Designing an antibody against a Halodesulfovibrio DUF4390 protein

The chosen site on this DUF4390 domain-containing protein from Halodesulfovibrio poses a mixed chemical problem. Its helices expose greasy and aromatic side chains, with acidic residues and loop backbone close by. A binder has to cover the nonpolar surface without burying polar groups that lack partners.

Target sequence: MTRVSNFTRTLLFSTMTFCLLCATLPAPAHATSQEMRLTSFRLSETDGALMLTFGVGVTQLDQLRVLLNEGVLVELNCQVDLSRPRSYWFRKNLAETNITSQLYYDTLTKEYFLTLPDNKAPHRNKSLRKLLEGAWKSISLPVGSTTLMTSGNEYRVTLSVEMVNTDVPEWLSKSFFFWSWDPAPPIQYSTDFTY

Starting antibody Fv, heavy and light chains: VH: EVQLVQSGAEVKKPGESLKISCKGSGYSFGVSLVGWVRQMPGEGLEWLGIIFPLLLIIKYSPSFQGQVTISVDKSINTAYLHWSSLKASDTAMYFCARNYHFKRPNPNEYDEEDPWGQGTLVTVSS VL: EIQMTQSPSTLSASVGDRVTITCRASQSIYNDLAWYQQKPGKAPKLLIYKASTLQSGVPSRFSASGSGTEFTLTISGLQPDDFATYYCQQRRSSNYAFGQGTKVEIK

A model of the two together, with the target as the first chain:
């Protein structure tokens, strides 16, 4: 009786292990998706310029780390537009700003390096996660001169952020996507405000 | 220094297996494309296939699909060309070459070379 | 698959001559073409990439042009070191096909 009871528990444990494995494989936590998300977004005025301060978080670093460790340059391309909402007569942006943050690994020092468009020395850390959480937590850039805006009018700021790896042959980059490296979907965010 | 060093010449009989090697050094092997090229005696260059070591992406020439196997050992930066059963018509010089590398972030480390291995002569005769 | 046709197969020339080798692709490869020099018993050496960009260390007497389906390699003022076989290679698709080669001989 006791041996059958122990055998039953052993079999149940093995069955639960297989069921747990199946239950932990829901639809594709190929979380190989390196999802980017906007962690903060703030407009301010400084010295006659409209300034945007925003943060970017990346939820899965494994494939990014593998590429960086092999010497691949990765870029975060950020574009900010200032425009008028619902202006049919003047469909042009009032201002556009493009910045790039570069991310790479130095195999000699075994450190990750991250540049920002603030003309300062690269940020560096042995930990990719700490580097990104520090440097991409608060990115600031000018949107445009406040002279482009009239008090009482409504304006729109649109932010686009994408992570790119340039200079990859098209046939090879398609193989990356097939191999479950899904580049993080671009961040697209707009807000309206009255100046 | 960027270079590719291949294994030495081989003399084999038909039906034998063979694996020749190509070791890369001085560059990021994992994110470079490594290609294999055949040159039969007195003839031109023929592309066999290419590998991207990091993700093990392999593309063969249609003419050679199923006749050879391309593989890599990333831990020693080495690519391989493998025959399970050699034929006399496999007698040729075999080269490996780097065909592509990702953009480097530091312009002082700018690497525009596409190096070739020295070649491995394979002779298959009865 | 992209096929490369190279002409002429053999070219006889004297030192100081201007020689032109042509390469044609079966479909557009844009500027994704490379030129190689190979001497007997040696591995090929890259001369030109992206159809017209001279590799570092290659003498300026080598030049190349073309895009799409038609490409040329020109050697202006042929030197003794230039007698070799020349190949084009397309790099547009994963099938990195070569032309059949052009042997440049003395005389």
């Amino acid at each position: 009786m006791t041996r059958v009871s122990n055998f039953t528990r052993t079999l149940l444990f093995s069955t639960m292990t297989f069921c747990l494995l199946c239950a932990t494989l829901p639809a594709p936590a190929h979380a190989t998706s390196q999802e980017m998300r906007l962690t903060s977004f703030r407009l301010s005025e400084t010295d006659g310029a409209l300034m945007l301060t925003f943060g970017v978080g990346v939820t899965q670093l494994d494939q990014l780390r593998v590429l960086l460790n092999e010497g691949v340059l990765v870029e975060l391309n950020c574009q900010v537009d200032l425009s008028r909402p619902r202006s049919y007569w003047f469909r042009k942006n009032l201002a556009e700003t493009n910045i790039t943050s570069q991310l790479y690994y130095d195999t000699l020092t075994k450190e990750y390096f991250l540049t920002l468009p603030d003309n300062k020395a690269p940020h560096r850390n042995k930990s990719l996660r700490k580097l990104l959480e520090g440097a991409w937590k608060s990115i600031s850039l000018p949107v445009g001169s406040t002279t482009l805006m009239t008090s009482g009018n409504e304006y729109r700021v649109t932010l686009s952020v994408e992570m790119v790896n340039t200079d990859v042959p098209e046939w090879l980059s398609k193989s990356f996507f097939f191999w479950s490296w899904d580049p993080a979907p671009p961040i697209q965010y707009s807000t309206d405000f009255t100046y | 220094e960027v270079q590719l060093v291949q294994s030495g010449a081989e003399v084999k009989k038909p039906g034998e297996s063979l694996k020749i090697s190509c070791k890369g050094s001085g560059y990021s092997f994992g994110v470079s494309l490594v290609g294999w090229v055949r040159q039969m005696p007195g003839e031109g260059l023929e592309w066999l296939g290419i590998i991207f070591p990091l993700l093990l992406i392999i593309k063969y020439s249609p003419s050679f699909q199923g006749q050879v196997t391309i593989s890599v050992d990333k831990s020693i930066n080495t690519a391989y060309l493998h025959w399970s059963s050699l034929k006399a018509s496999d007698t040729a010089m075999y080269f490996c070459a780097r065909n592509y590398h990702f953009k480097r972030p530091n312009p002082n480390e700018y690497d525009e070379e596409d190096p070739w291995g020295q070649g491995t002569l394979v002779t298959v005769s009865s | 698959e992209i096929q490369m046709t190279q002409s002429p197969s053999t070219l006889s020339a004297s030192v100081g001559d201007r020689v032109t080798i042509t390469c044609r692709a079966s479909q557009s490869i844009y500027n994704d073409l490379a030129w190689y020099q190979q001497k007997p018993g040696k591995a090929p050496k890259l001369l030109i990439y992206k159809a017209s960009t001279l590799q570092s260390g290659v003498p300026s007497r080598f030049s190349a042009s073309g895009s799409g389906t038609e490409f040329t390699l020109t050697i202006s003022g042929l030197q003794p070191d230039d007698f070799a076989t020349y190949y084009c290679q397309q790099r547009r698709s994963s099938n990195y096909a070569f032309g059949q080669g052009t042997k440049v001989e003395i005389k």

Residues are numbered sequentially along each chain, not by an antibody convention. Every structure and outcome here is a computed prediction, and none is a laboratory measurement. Each mutant is built on the best design so far, called the baseline. The first baseline is the starting antibody, which cannot be placed reliably on the target.

1. Would heavy-chain S28->R, in CDR-H1, hurt how the antibody sticks to the target? Result: No, it likely has no real effect. The arginine makes a hydrogen bond to the backbone of target E70, but this brings no clear predicted gain, and the baseline stays.

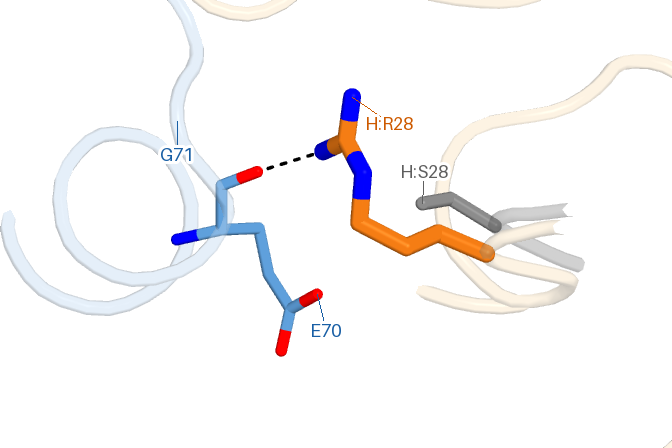
Heavy-chain S28->R near target E70 and G71, with the old binder laid onto the new pose; in close-ups the old side chain is gray, the new one orange and target residues blue. Dashes in these pictures mark polar contacts in a single prediction; a bond that most other predictions lack is treated as absent in the text.

2. Do heavy-chain L33->I, L54->N and K103->R, with light-chain S94->D, help, hurt or make no difference? Result: They are predicted to hurt. Neither design settles into a trustworthy position, so contacts cannot explain the decline, and no single mutation can be blamed.

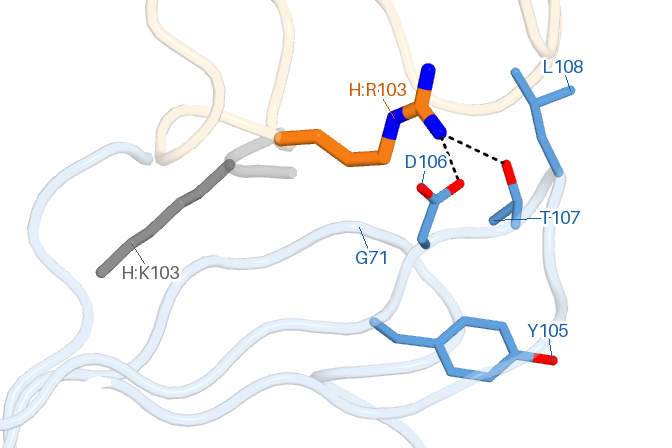
Heavy-chain K103->R near target G71 and Y105 through L108, with the old binder laid onto the new pose.

3. Is heavy-chain V31->F an improvement over the baseline? Result: No, it is a predicted step backward. A small branched side chain in CDR-H1 becomes a bulky ring, but with both placements uncertain, the cause is unclear.

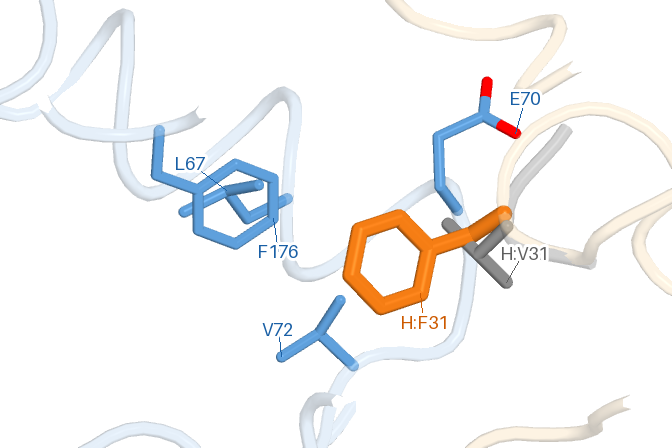
Heavy-chain V31->F with target L67, E70, V72 and F176.

4. Is heavy-chain F52->Y expected to enhance or reduce affinity? Result: It is expected to do neither. Adding a hydroxyl to this CDR-H2 ring leaves the binding arrangement unresolved, and phenylalanine stays.

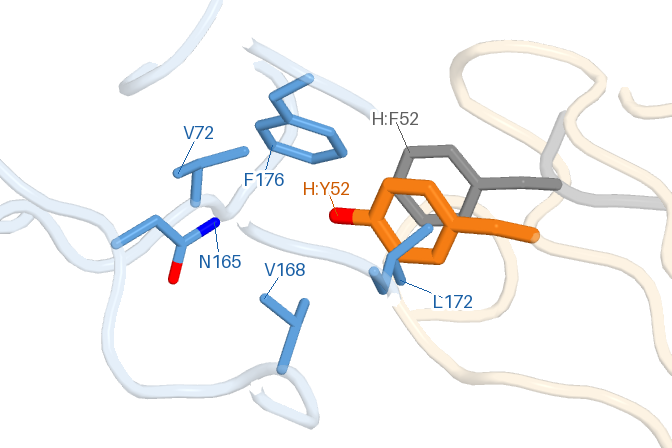
Heavy-chain F52->Y with target V72, N165, V168, L172 and F176.

5. What would happen to binding if heavy-chain L55->F were introduced? Result: It would likely improve. The antibody now takes up a credible position, with the CDR-H2 phenylalanine resting against target L67, F176 and W179. A broad ring plausibly covers this greasy, aromatic patch better than leucine does. This mutant becomes the baseline.

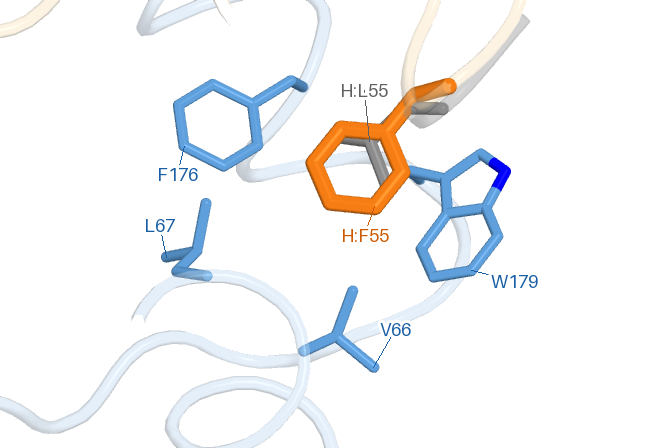
Heavy-chain L55->F with target V66, L67, F176 and W179.

6. Does heavy-chain K103->R favor or disfavor binding? Result: It disfavors binding in the prediction. The CDR-H3 lysine lies along target L73, shares a backbone hydrogen bond with it, and forms a salt bridge with target E75. Arginine keeps the charge, yet the complex is no longer well defined. Charge alone therefore seems insufficient, and lysine's slimmer tip may matter.

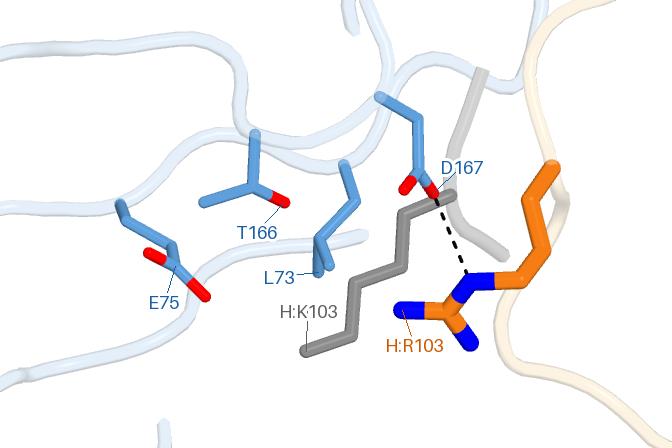
Heavy-chain K103->R with target L73, E75, T166 and D167.

7. Would heavy-chain V31->N and K59->M, with light-chain R91->S and Y96->G, hurt binding? Result: Yes, they are predicted to hurt badly. In the baseline, heavy-chain V31 meets target E70 and V72. The other positions surround target W171: heavy-chain K59 leans on it, light-chain R91 grazes it, and light-chain Y96 both presses against it and hydrogen-bonds to it. The mutant has no dependable placement. Stripping the tryptophan's surroundings is a plausible cause, though the mutations cannot be separated.

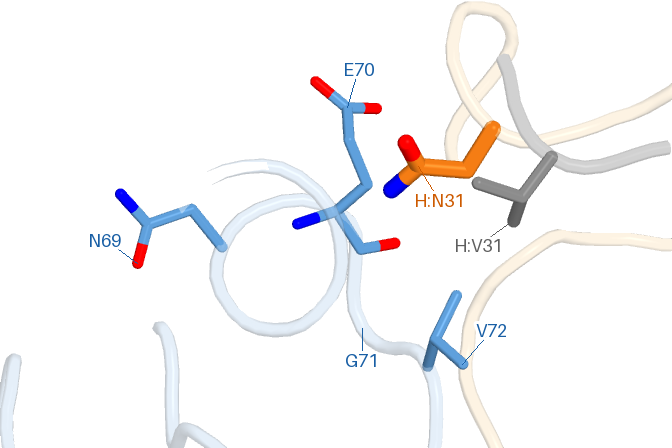
Heavy-chain V31->N near target N69, E70, G71 and V72, with the mutant laid onto the earlier pose.

8. Does heavy-chain P105->A help, hurt or make no difference? Result: It is predicted to help. Alanine keeps proline's contact with target Y104 and adds a backbone hydrogen bond with target G71. Proline has no amide hydrogen to donate, so freeing that group may explain the gain. In the heavy chain, L54 also reaches target L67, and F55 exchanges target W179 for Q63. The K103 salt bridge to target E75 and the R104 bond to target G71 disappear. This mutant becomes the baseline.

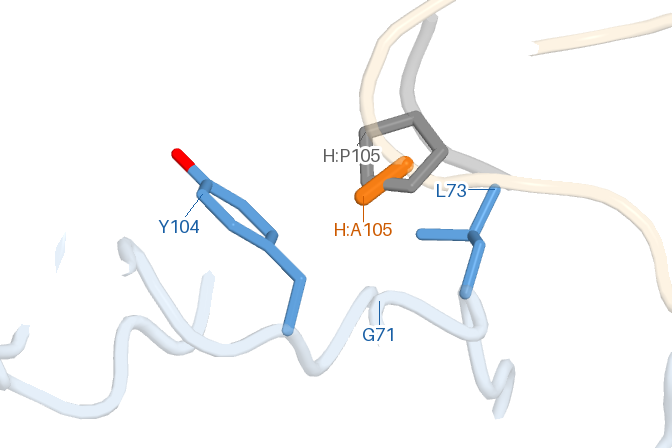
Heavy-chain P105->A with target G71, L73 and Y104.

9. Is the mutant with heavy-chain V31->F, I57->W and A105->G, plus light-chain S93->L, an improvement? Result: No, it is a large predicted step backward. Heavy-chain V31 and A105 hold the target's E70 to V72 stretch, heavy-chain I57 meets target S175 and F176, and light-chain S93 skims target W171. After the changes, no convincing complex emerges. Crowding by larger side chains or a floppier CDR-H3 could each contribute.

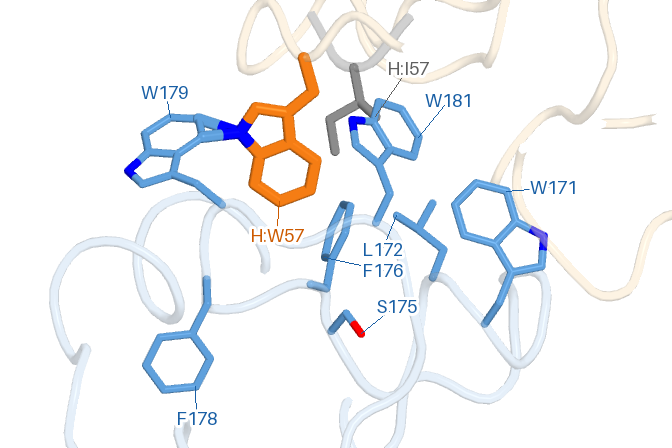
Heavy-chain I57->W with target W171, L172, S175, F176, F178, W179 and W181.

10. Is heavy-chain F102->L expected to enhance or reduce affinity? Result: It is expected to reduce it. The CDR-H3 phenylalanine spans target L67, V72, N165, V168, L172 and F176, while leucine retains only V72, V168 and F176. Heavy-chain K103 gains contact with target D167, but heavy-chain F55 leaves target V66 and heavy-chain Y100 loses its hydrogen bond to target N165. In this setting, leucine seems to underfill the hydrophobic patch.

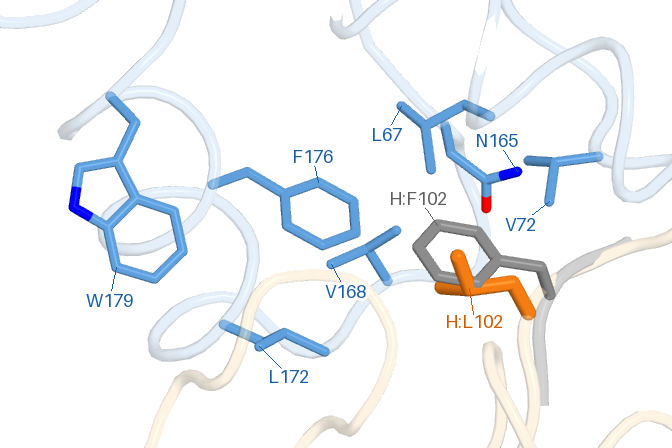
Heavy-chain F102->L with target L67, V72, N165, V168, L172, F176 and W179.

11. What would happen if heavy-chain S28->R, Y100->G, F102->L and R104->L were introduced together? Result: Binding would likely improve. In the heavy chain, R28 lies against target E70 and bonds to its backbone, where serine only brushed it. G100 gives up tyrosine's contacts along target N165 to P169. L102 meets target V72, N165, V168 and F176, and L104 trades arginine's contacts at target E70 and G71 for nonpolar contact with V72. Heavy-chain L33, I57 and K103 newly reach target P169, L172 and D167, respectively. Since F102->L is unfavorable alone, its neighbors may let the loop settle differently, but no single mutation earns the credit. All four enter the new baseline.

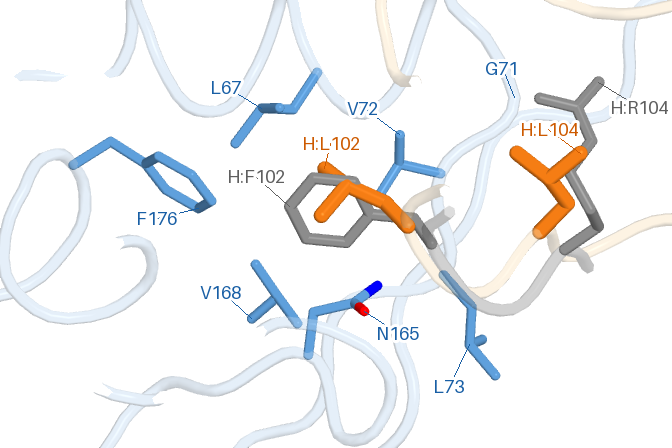
Heavy-chain F102->L and R104->L with target L67, G71, V72, L73, N165, V168 and F176.

12. Does heavy-chain H101->T favor or disfavor binding? Result: It is predicted to do neither. Both side chains only graze target D167. Heavy-chain L104 and A105 gain contacts with target G71 and L73, while heavy-chain R28 lies less snugly against target E70 and heavy-chain E112 approaches the like-charged target D167. These shifts may cancel, and histidine stays.

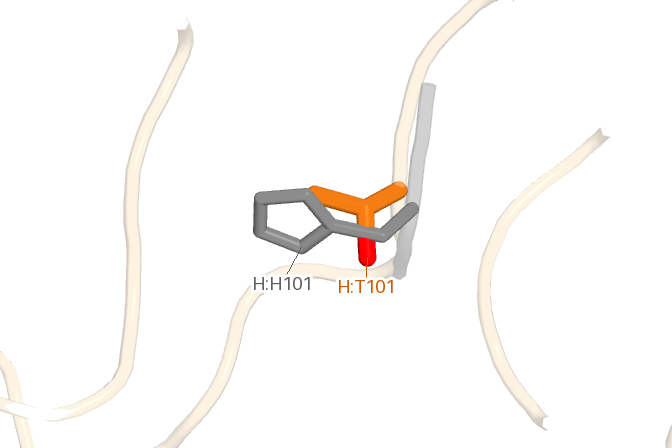
Heavy-chain H101->T, with no target residue close enough to be drawn.

13. Would heavy-chain V31->W, I57->M and L102->H, with light-chain S93->V, hurt binding? Result: Yes, they are predicted to hurt severely. The antibody's position becomes uncertain. Heavy-chain L102 sits among target V72, V168 and F176, a greasy setting that may suit polar histidine poorly. Tryptophan could also crowd the spot where heavy-chain V31 meets target E70 and V72. Neither explanation is tested alone here.

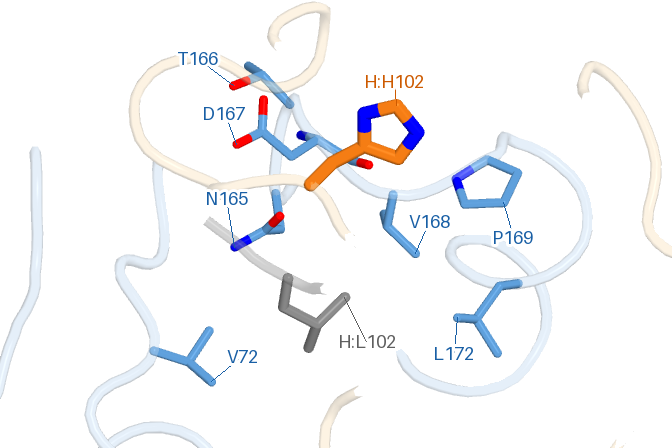
Heavy-chain L102->H near target V72, N165 through P169 and L172, with the mutant laid onto the earlier pose.

14. Does heavy-chain G30->L help, hurt or make no difference? Result: It is predicted to be neutral. Glycine makes no lasting contact, and leucine only brushes target E70, while heavy-chain L104 slips off target V72. Extra bulk at this edge of CDR-H1 seems to buy little, so the baseline stays.

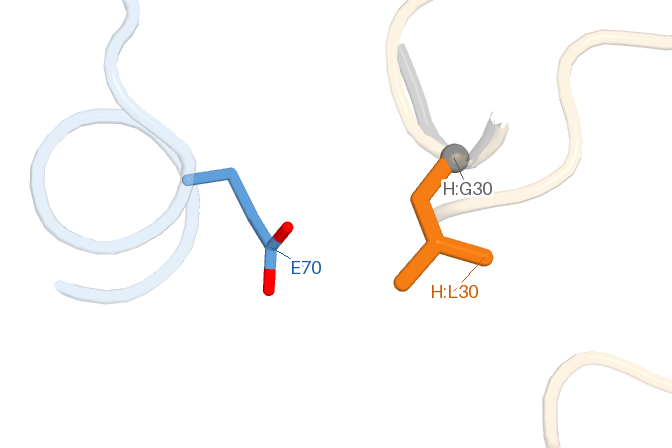
Heavy-chain G30->L with target E70.

15. Is the mutant with heavy-chain L54->Q, F55->Y, K59->G and L102->A an improvement? Result: No, it is a major predicted setback. Heavy-chain L54 and F55 cover target V66 and L67, and both become more polar. The other mutations cut away side chains that meet target W171 and the V72, V168 and F176 patch. No reliable arrangement remains, probably because so much nonpolar contact is disturbed at once.

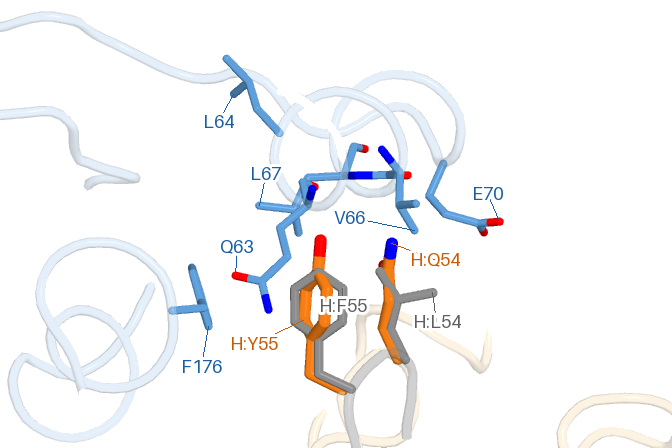
Heavy-chain F55->Y and L54->Q near target Q63, L64, V66, L67, E70 and F176, with the mutant laid onto the earlier pose.

16. Is heavy-chain K103->L expected to enhance or reduce affinity? Result: It is expected to reduce it. Leucine preserves the backbone hydrogen bonds with target L73 and N165 and still lies against L73. However, it loses target D167, and heavy-chain L102 loses target N165. With arginine also unfavorable earlier, this position appears to suit lysine's combination of a slender chain and a positive tip near acidic residues.

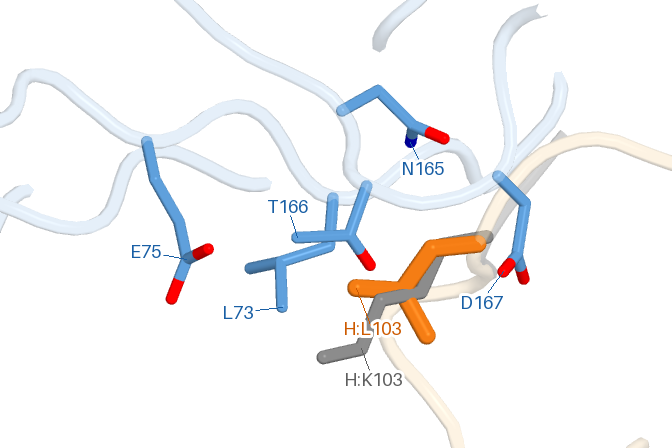
Heavy-chain K103->L with target L73, E75, N165, T166 and D167.

17. What would happen to binding if heavy-chain A105->M were introduced? Result: It would probably weaken. Methionine keeps both the backbone bond with target G71 and the contact with target Y104, though heavy-chain R28 sits less closely against target E70. The longer side chain adds no new partner, and the contacts do not clearly explain the decline.

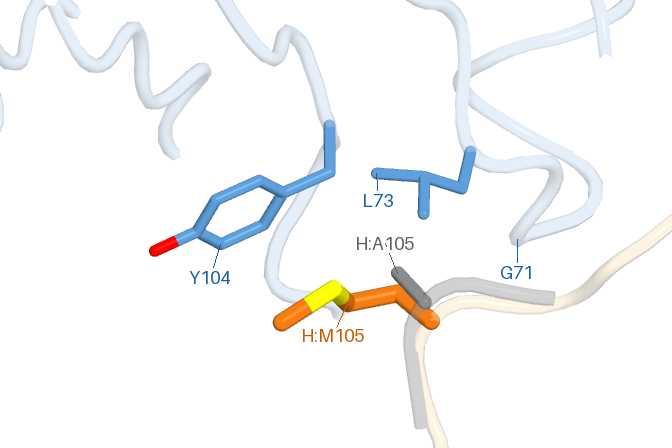
Heavy-chain A105->M with target G71, L73 and Y104.

The best design overall is mutant 11, carrying heavy-chain S28->R, L55->F, Y100->G, F102->L, R104->L and P105->A. It is predicted to bind far better than the start, with moderate confidence in its interface.

Final sequence: VH: EVQLVQSGAEVKKPGESLKISCKGSGYRFGVSLVGWVRQMPGEGLEWLGIIFPLFLIIKYSPSFQGQVTISVDKSINTAYLHWSSLKASDTAMYFCARNGHLKLANPNEYDEEDPWGQGTLVTVSS VL: EIQMTQSPSTLSASVGDRVTITCRASQSIYNDLAWYQQKPGKAPKLLIYKASTLQSGVPSRFSASGSGTEFTLTISGLQPDDFATYYCQQRRSSNYAFGQGTKVEIK

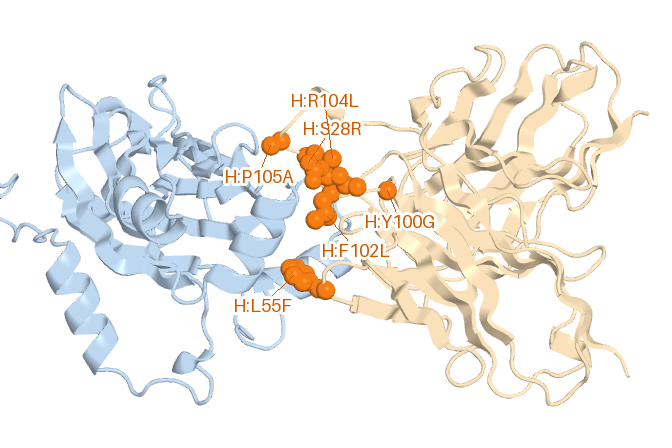
The whole final complex, with the target pale blue, the binder pale orange and side chains that differ from the start shown as orange spheres.

The predictions favor a nonpolar core against this target. Heavy-chain F55 supplies a ring against target L67 and F176, supported by heavy-chain F52, L54 and I57. Heavy-chain 102 suits a sizable hydrophobic residue against target V72, V168 and F176, with leucine favored only alongside other mutations. Target W171 is enclosed by heavy-chain L33, I50 and K59 and light-chain S94 and Y96.

Around that core, the predictions favor CDR-H3 backbone bonds to target G71 and L73, with lysine at heavy-chain 103 and small alanine at 105. Heavy-chain R28 and light-chain R92 meet target E70 and E170, although their individual value is unproven. The predictions argue against arginine or leucine at heavy-chain 103, proline or methionine at 105, and bulky rings at 31. They also caution against making the core polar or stripping the side chains around target W171, though that evidence comes only from combined mutations.